The target is a PCI domain-containing protein from Mesangiospermae.

Target sequence: MDPKLTQVSQFFDRFKAAFVRNDYSTCSNHLSELKVLLTEFRSLPPLFEDTPNAVHELTIARDIYEHAVVLSVKLEDQDAFERDFFQLKPYYTDAFNRLPPSPQEYPILGLNLLRLLVQNRIAEFHTELELLSSTALDNPCIKHAVELEQSFMEGAYNRVLSARQTVPHETYVYFMDLLAKTVSRLPKPKFKPWIKQLFGGSPSALGVSLMAMLAGISLSKI

Starting minibinder sequence: SEIRRLLRQIFRVALEILKVRAKIREAPSPALRRELRRLQRRVGRLIDELLRAVAEDEARERRQQ

Computed backbone of the complex, before any changes:
């Protein structure tokens, strides 16, 4: 086995051992070292060079970044979440034909959608939805995020609050709790103003993304 | 309420549009393009209904103030 791949595997084993025992500060230290080591793999996005161990290198790198994203949730660090998800995303979009499917892909894609919803980045939420495959759009983790966003936008806040009881993955609880705090502080909304903002007012991040999703009215060229 | 009912229908049709667009990207077909146009017309009518319902509800609220 390639010595560099062996070294990464050994550090990642230490990371996973710490992760299982909930030692997240040790995980962070090992992750920093792992990220440096990963720079030596030329098979990783964006290069995608053919190396003798390309599949193993891509697989372990994806697994490391999947763990990094979950670690950022455990640490309640949304900036780290965004950075690590940005690094992970090419393994789902550009590398999908090179690797077997990850069982964590849809849970993590749904988790990112929840993050965008919590951060009130609705335009980006809809942009991400538009990039998903038909299979992904039927996945329960993705459906959870879509139904939650719909409930939030229509002001059905009781459904938003109760959705915590039916999360498809335990990592979702952090973002669900943040969303519940936001909803609890809002006055009972007069949703007519946001409908006008979305459909009848000046462009906004919310209106632009939803309009892009609905712009299929004019997309005769598809 | 009427407004919430229309919003639910609009979001349901919008999700169907996303699914059909994804299928067209994966494997274009005339049948899928026809379905997309049907859904686009349906969502356009629902949006018109929604905007009218909002305008009527606003007019009602102003008269009561």
């Amino acid at each position: 086995m390639d010595p560099k791949l062996t070294q990464v595997s050994q550090f990642f084993d230490r990371f996973k051992a710490a992760f299982v025992r909930n030692d997240y500060s040790t995980c962070s230290n090992h992750l920093s070292e792992l990220k440096v080591l990963l720079t030596e793999f030329r098979s990783l996005p964006p290069l995608f060079e053919d190396t003798p161990n390309a599949v193993h290198e891509l697989t372990i790198a994806r697994d490391i970044y999947e763990h990094a994203v979950v670690l950022s949730v455990k640490l309640e660090d949304q900036d780290a979440f965004e950075r690590d998800f940005f690094q992970l995303k090419p393994y789902y979009t550009d590398a999908f034909n090179r690797l077997p499917p990850s069982p964590q892909e849809y849970p993590i894609l749904g988790l990112n959608l929840l993050r965008l919803l919590v951060q009130n980045r609705i335009a980006e939420f809809h942009t991400e939805l538009e990039l998903l495959s038909s299979t992904a759009l039927d996945n329960p983790c993705i459906k959870h995020a879509v139904e939650l966003e719909q409930s939030f936008m229509e002001g059905a806040y009781n459904r938003v609050l109760s959705a915590r009881q039916t999360v498809p993955h335990e990592t979702y609880v952090y973002f669900m709790d943040l969303l519940a705090k936001t909803v609890s502080r809002l006055p009972k909304p007069k949703f007519k103003p946001w409908i006008k903002q979305l459909f009848g007012g000046s462009p906004s991040a919310l209106g632009v993304s939803l309009m892009a999703m609905l712009a299929g009215i004019s997309l005769s060229k598809i | 309420s009427e407004i919430r009912r229309l919003l639910r229908q609009i979001f349901r049709v919008a999700l169907e549009i996303l699914k059909v667009r994804a299928k067209i990207r994966e494997a274009p077909s005339p049948a899928l393009r026809r379905e997309l146009r049907r859904l686009q017309r349906r969502v356009g009518r629902l949006i018109d209904e929604l905007l009218r319902a909002v305008a009527e509800d606003e007019a009602r609220e102003r008269r009561q103030q």

All structures and binding outcomes here are predicted by computation, not measured at the bench.

## Round 1

In the binder's first helix, F11 rests against target Q150, M153 and L210, and A22 against target S133 and S134. What follows from F to I at position 11 and A to V at position 22?

Prediction: The variant ranks about level with the start, which remains the running best. The binder shifts, I11 trades target L210 for E154, and V22 adds target E130 and L137. Contacts lost elsewhere may offset these gains.

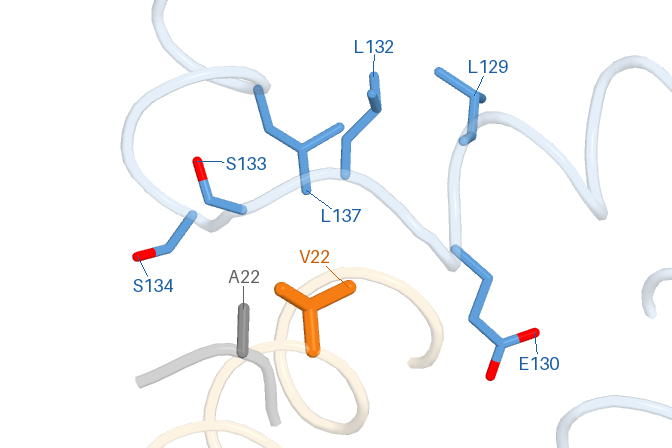
A to V at position 22 near target S133, S134 and L137, with the old side chain gray, the new orange and the target blue. Here and below, any dashes link polar atoms that lie close in one sampled model; the discussion ignores those that don't recur across predictions.

## Round 2

Binder A14 touches target M213 and L214, while A55, in the second helix, has no steady contact. How do A to R at position 14 and A to D at position 55 fare?

Prediction: Predicted binding is stronger, and both substitutions carry forward. R14 lies against target H126 and forms a salt bridge with E149, while D55 pairs with target K196. Either new pairing of opposite charges could explain the gain.

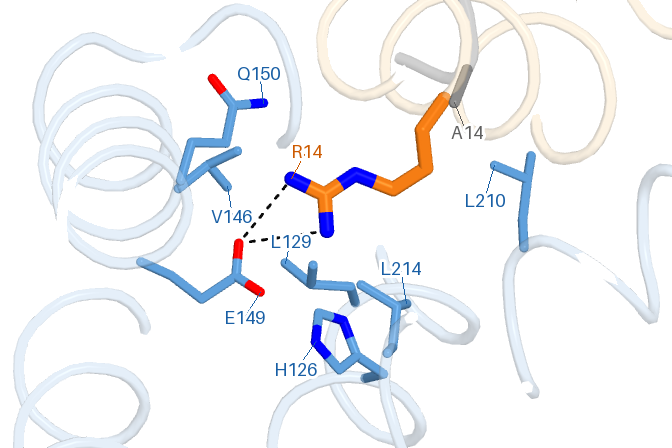
A to R at position 14 near target H126 and E149.

## Round 3

Binder R25 hydrogen-bonds to the backbone of target E130 and L132, and binder E61 pairs with target K192. What about R to V at position 25 and E to I at position 61?

Prediction: The variant scores far below the running best and cannot be placed reliably on the target. Neither hydrocarbon side chain can supply the original polar interactions, a likely cause.

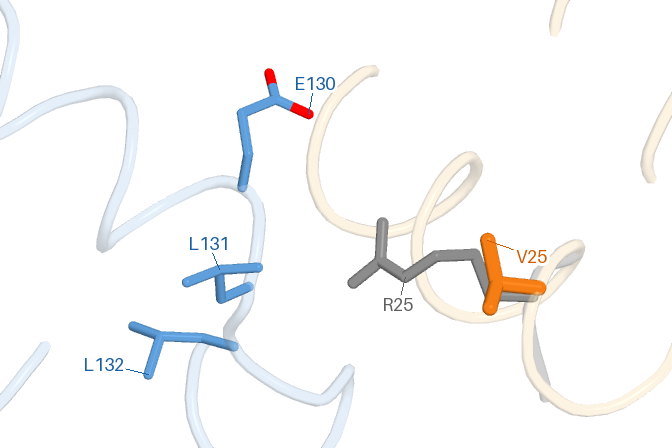
R to V at position 25, overlaid on the earlier pose near target E130 and L132.

## Round 4

Binder L18 nestles against target L129 and E130, and A22 against target S133 and S134. What happens with L to A at position 18 and A to S at position 22?

Prediction: The pair badly underperforms in silico, leaving the binder's placement uncertain. Shortening L18 probably removes hydrophobic contact, though the polar serine may contribute.

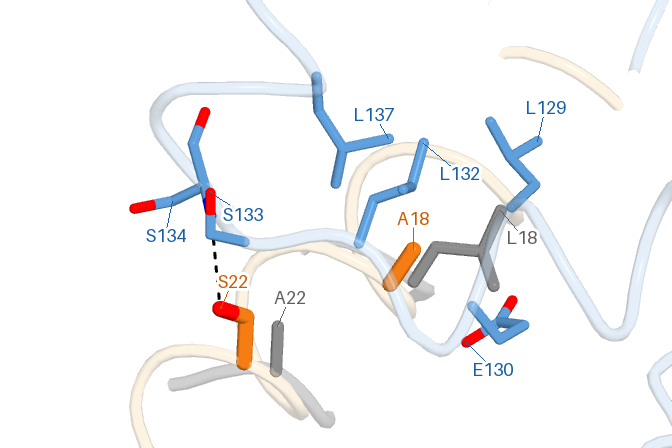
L to A at position 18 and A to S at position 22 near target L129, E130 and S133.

## Round 5

Binder F11 now contacts target Q150, M153, E154, M213 and L214, while Q40 grazes target L206. How do F to I at position 11 and Q to F at position 40 compare?

Prediction: This design ranks far lower, with no dependable pose. Isoleucine was tolerated in round 1, so the bulky F40 or the changed surroundings may be responsible.

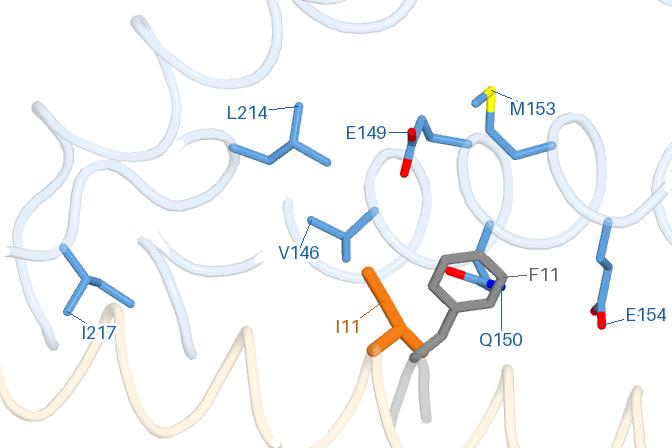
F to I at position 11 near target Q150, M153 and L214.

## Round 6

Binder R14 touches target H126 and pairs with E149, and binder D57 pairs with target K192. What comes of R to W at position 14 and D to L at position 57?

Prediction: Predicted binding is weaker than for the running best. W14 lies against target H126 and L129, but L57 has no lasting contact. The lost salt bridges probably outweigh the added packing.

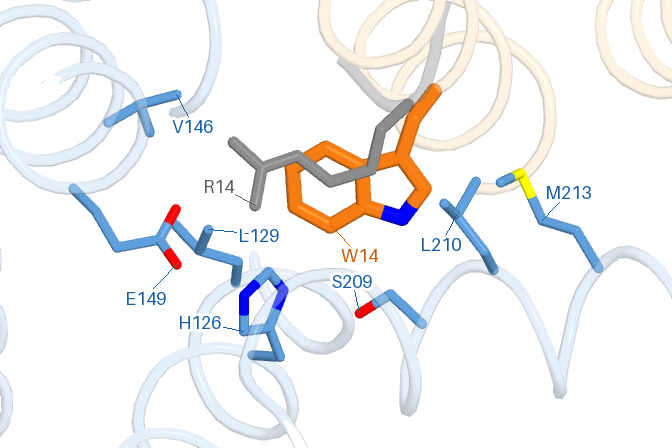
R to W at position 14 near target H126, L129 and E149.

## Round 7

Binder R8 touches target E154 near the like-charged R159, and binder L18 meets target L129 and E130. What do R to Q at position 8 and L to P at position 18 do?

Prediction: The variant falls far below the running best, and no convincing pose emerges. Proline lacks the backbone hydrogen donor a helix needs, making it the likelier cause.

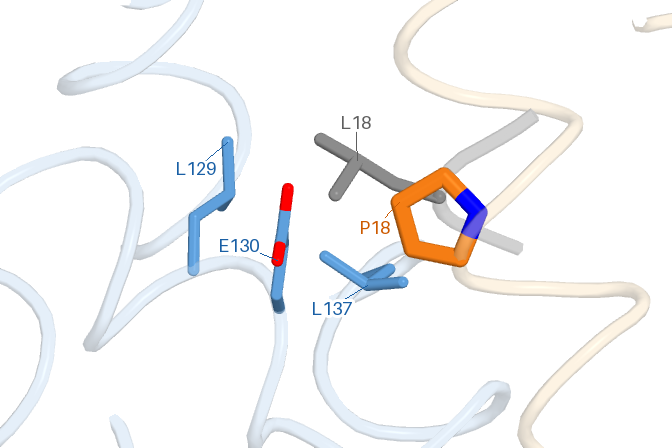
L to P at position 18 near target L129 and E130.

## Round 8

Binder K19 touches target L137 and pairs with D138, while Q40 only brushes target L206. Where do K to I at position 19 and Q to R at position 40 land?

Prediction: The two designs score about the same, so the running best stays. I19 keeps target L137 without the salt bridge, and R40 has no steady partner. The bridge to D138 therefore seems dispensable.

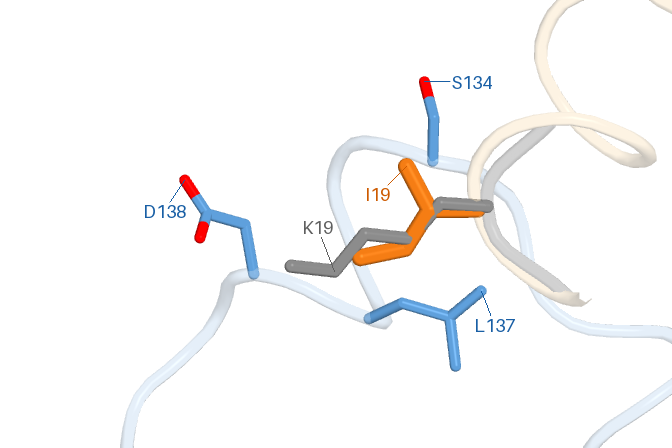
K to I at position 19 near target L137 and D138.

## Round 9

Binder F11 sits among target Q150, M153, E154, M213 and L214, while I17 makes no regular contact. What follows from F to L at position 11 and I to R at position 17?

Prediction: The ranking drops sharply, and the pose is unresolved. Leucine may cover the patch less well than phenylalanine, or a charge at position 17 may be unwelcome.

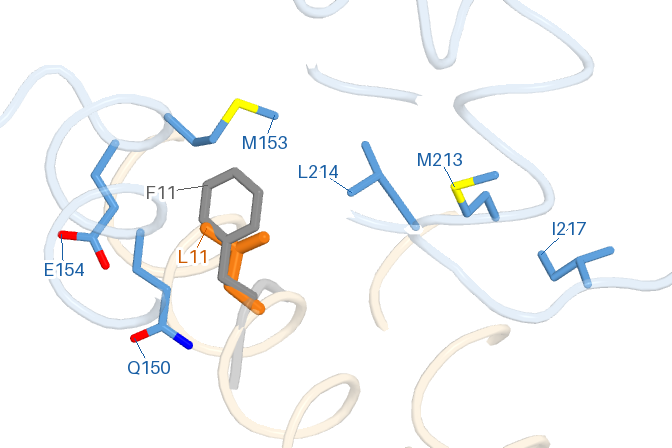
F to L at position 11 near target Q150, M153 and M213.

## Round 10

Binder F11 has those same partners, and D55 pairs with target K196. How do F to H at position 11 and D to E at position 55 perform?

Prediction: They underperform the running best in silico. The binder shifts, H11 retains only target Q150, and E55 loses the salt bridge. The more polar ring may suit this partly hydrophobic patch poorly, though the lost bridge could also matter.

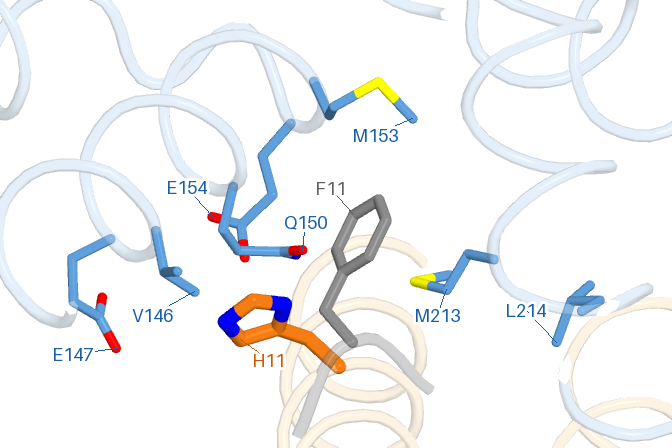
F to H at position 11 near target Q150 and M153.

## Round 11

Binder L7 leans on target F191 and W194, and R21 pairs with target E130. What results from L to F at position 7 and R to K at position 21?

Prediction: The variant outperforms the running best in silico and replaces it. F7 contacts target M153, E154, F191, I195, L198 and F199, while K21 hydrogen-bonds to the backbone of target M213. The larger ring plausibly fills this hydrophobic pocket better, although its effect is not isolated.

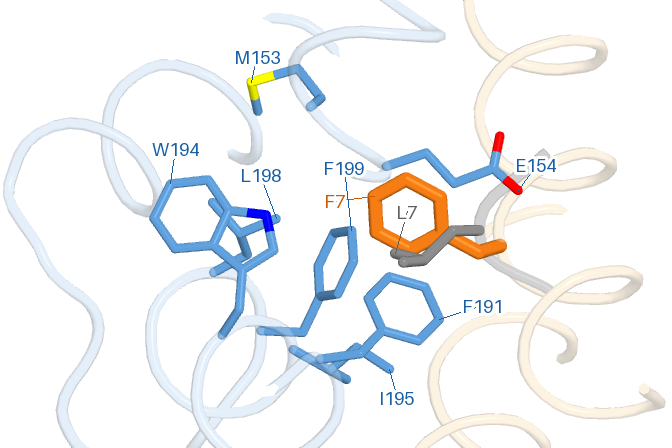
L to F at position 7 near target M153, F191 and I195.

## Round 12

Binder L18 now touches target L129, E130 and M213, and D57 pairs with target K192. What about L to M at position 18 and D to E at position 57?

Prediction: Predicted binding is much weaker. E57 preserves the salt bridge, but M18 keeps only target L129, and binder K21 and Q40 lose hydrogen bonds to the target backbone. Leucine's branched shape may matter here.

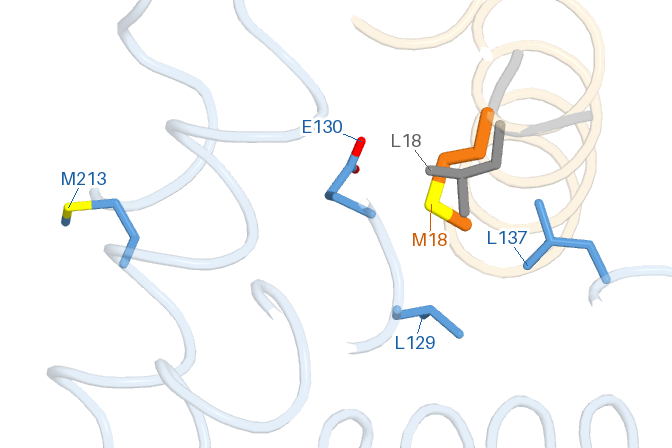
L to M at position 18 near target L129, E130 and M213.

## Round 13

Binder K23 rests on target S134, and D55 now only skims target K196. How do K to Q at position 23 and D to Y at position 55 fare?

Prediction: The design ranks far lower. Q23 hardly reaches target S134, and Y55 lies against K196 with no charge to complement it. Binder contacts with target M213 and L214 also disappear, which may matter more than these modest local changes.

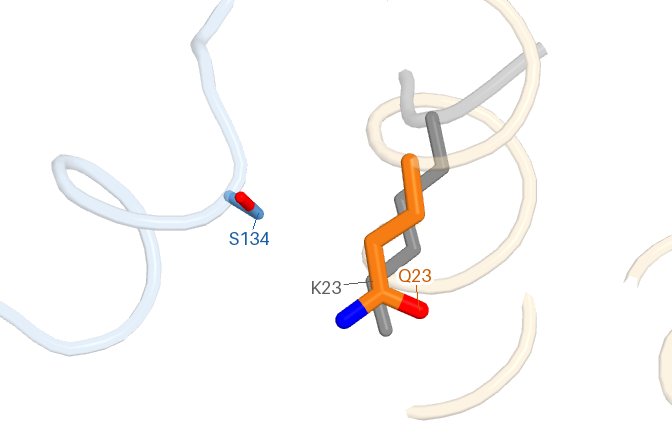
K to Q at position 23 near target S134.

## Round 14

Binder L18 meets target L129, E130 and M213, and A22 meets target S133 and S134. What happens with L to W at position 18 and A to Y at position 22?

Prediction: The pair scores far below the running best and yields no trustworthy pose. Two large rings probably crowd this part of the interface.

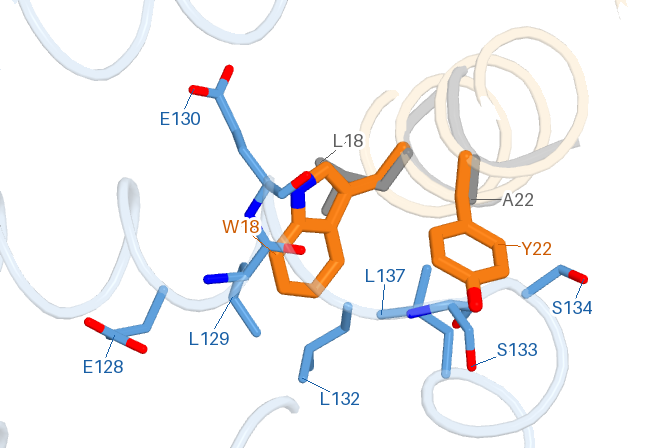
L to W at position 18 and A to Y at position 22, overlaid on the earlier pose near target L129, E130 and S133.

## Round 15

Binder E26 hydrogen-bonds to target S134, and V43 touches target L214. What do E to D at position 26 and V to S at position 43 bring?

Prediction: The variant underperforms by a wide margin in silico. Neither new residue holds a target contact. Aspartate may be too short to reach S134, and serine too small and polar for L214.

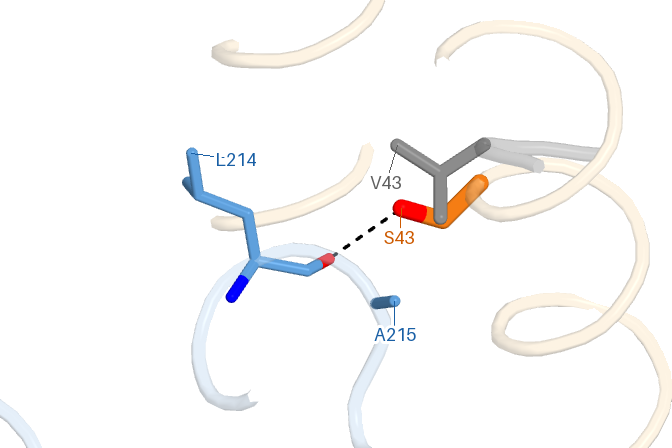
V to S at position 43 near target L214.

## Round 16

Binder K19 contacts target L137 and D138, and A22 contacts target S133 and S134. Where do K to R at position 19 and A to V at position 22 rank?

Prediction: They rank far lower. R19 adds a hydrogen bond to the backbone of target L137, and V22 adds target E130 and L137, but binder L18 and K21 lose target M213. Since valine was tolerated in round 1, the local contacts offer no clear explanation.

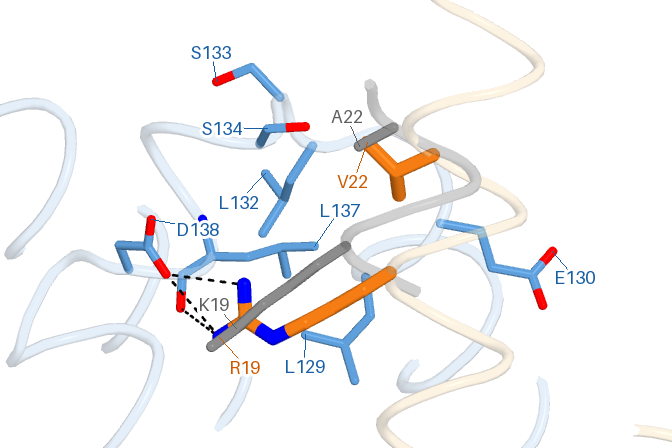
K to R at position 19 and A to V at position 22 near target S134, L137 and D138.

## Round 17

Binder R4 touches target F191 and hydrogen-bonds to the backbone of E154, while E58 pairs with target K196. What comes of R to M at position 4 and E to K at position 58?

Prediction: The variant scores far below the running best. M4 rests on target E154 and W194, K58 just brushes target F199, and the binder shifts, pulling F7 from much of its pocket. The lost hydrogen bond and the reversed charge near K196 are both plausible causes.

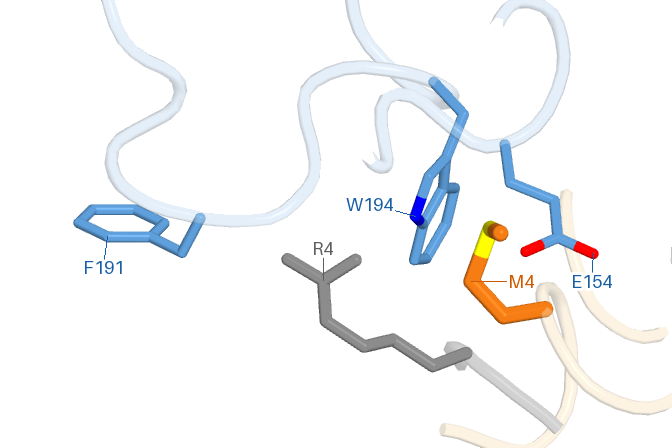
R to M at position 4 near target E154, F191 and W194.

## Round 18

Binder R12 has no steady target contact, and V43 touches target L214. What follows from R to D at position 12 and V to F at position 43?

Prediction: Predicted binding is stronger, and both substitutions are kept. D12 also lacks a partner, while F43 spreads across target L210, M213 and L214. Broader hydrophobic contact is the likely reason, though the charge change may help too.

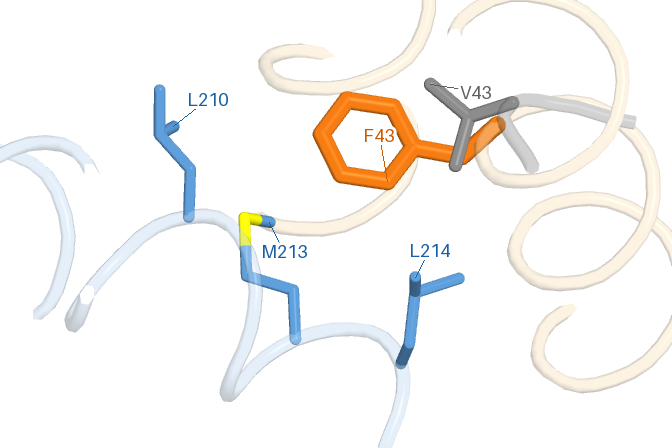
V to F at position 43 near target L210, M213 and L214.

## The resulting design

The overall best combines the substitutions from rounds 2, 11 and 18. It ranks far higher than the start, and its interface is predicted with confidence.

Final sequence: SEIRRLFRQIFDVRLEILKVKAKIREAPSPALRRELRRLQRRFGRLIDELLRAVDEDEARERRQQ

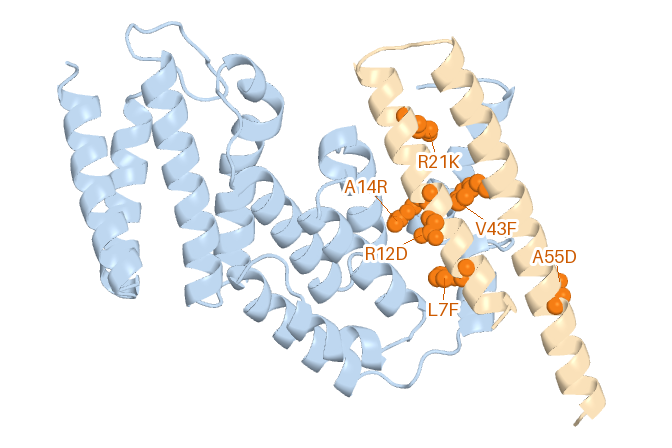
The final complex, with the target pale blue, the binder pale orange and side chains that differ from the start as orange spheres.

## What this target wants

Since substitutions came in pairs, preferences at single positions are inferences. The predictions favor an aromatic core on the binder: F7 against target M153, F191 and I195, F11 against Q150, M153 and L210, and F43 against L210, M213 and L214. They also favor leucine at position 18, beside target L129 and M213, and a small residue at position 22. Binder I47, L50, L51 and V54, never varied, cover the hydrophobic patch around target I195 and F199.

Around this core, the predictions favor complementary polar groups: binder R14 for target E149, and acidic residues at positions 55, 57, 58 and 61 for target K192 and K196. Binder R4, R25 and E26 supply hydrogen bonds to the target backbone, while position 19 can do without its charge.

The predictions argue against proline in the first helix, large rings at positions 18 and 22, a small polar residue at position 43, and removing or reversing the charges that face the target's K192 and K196.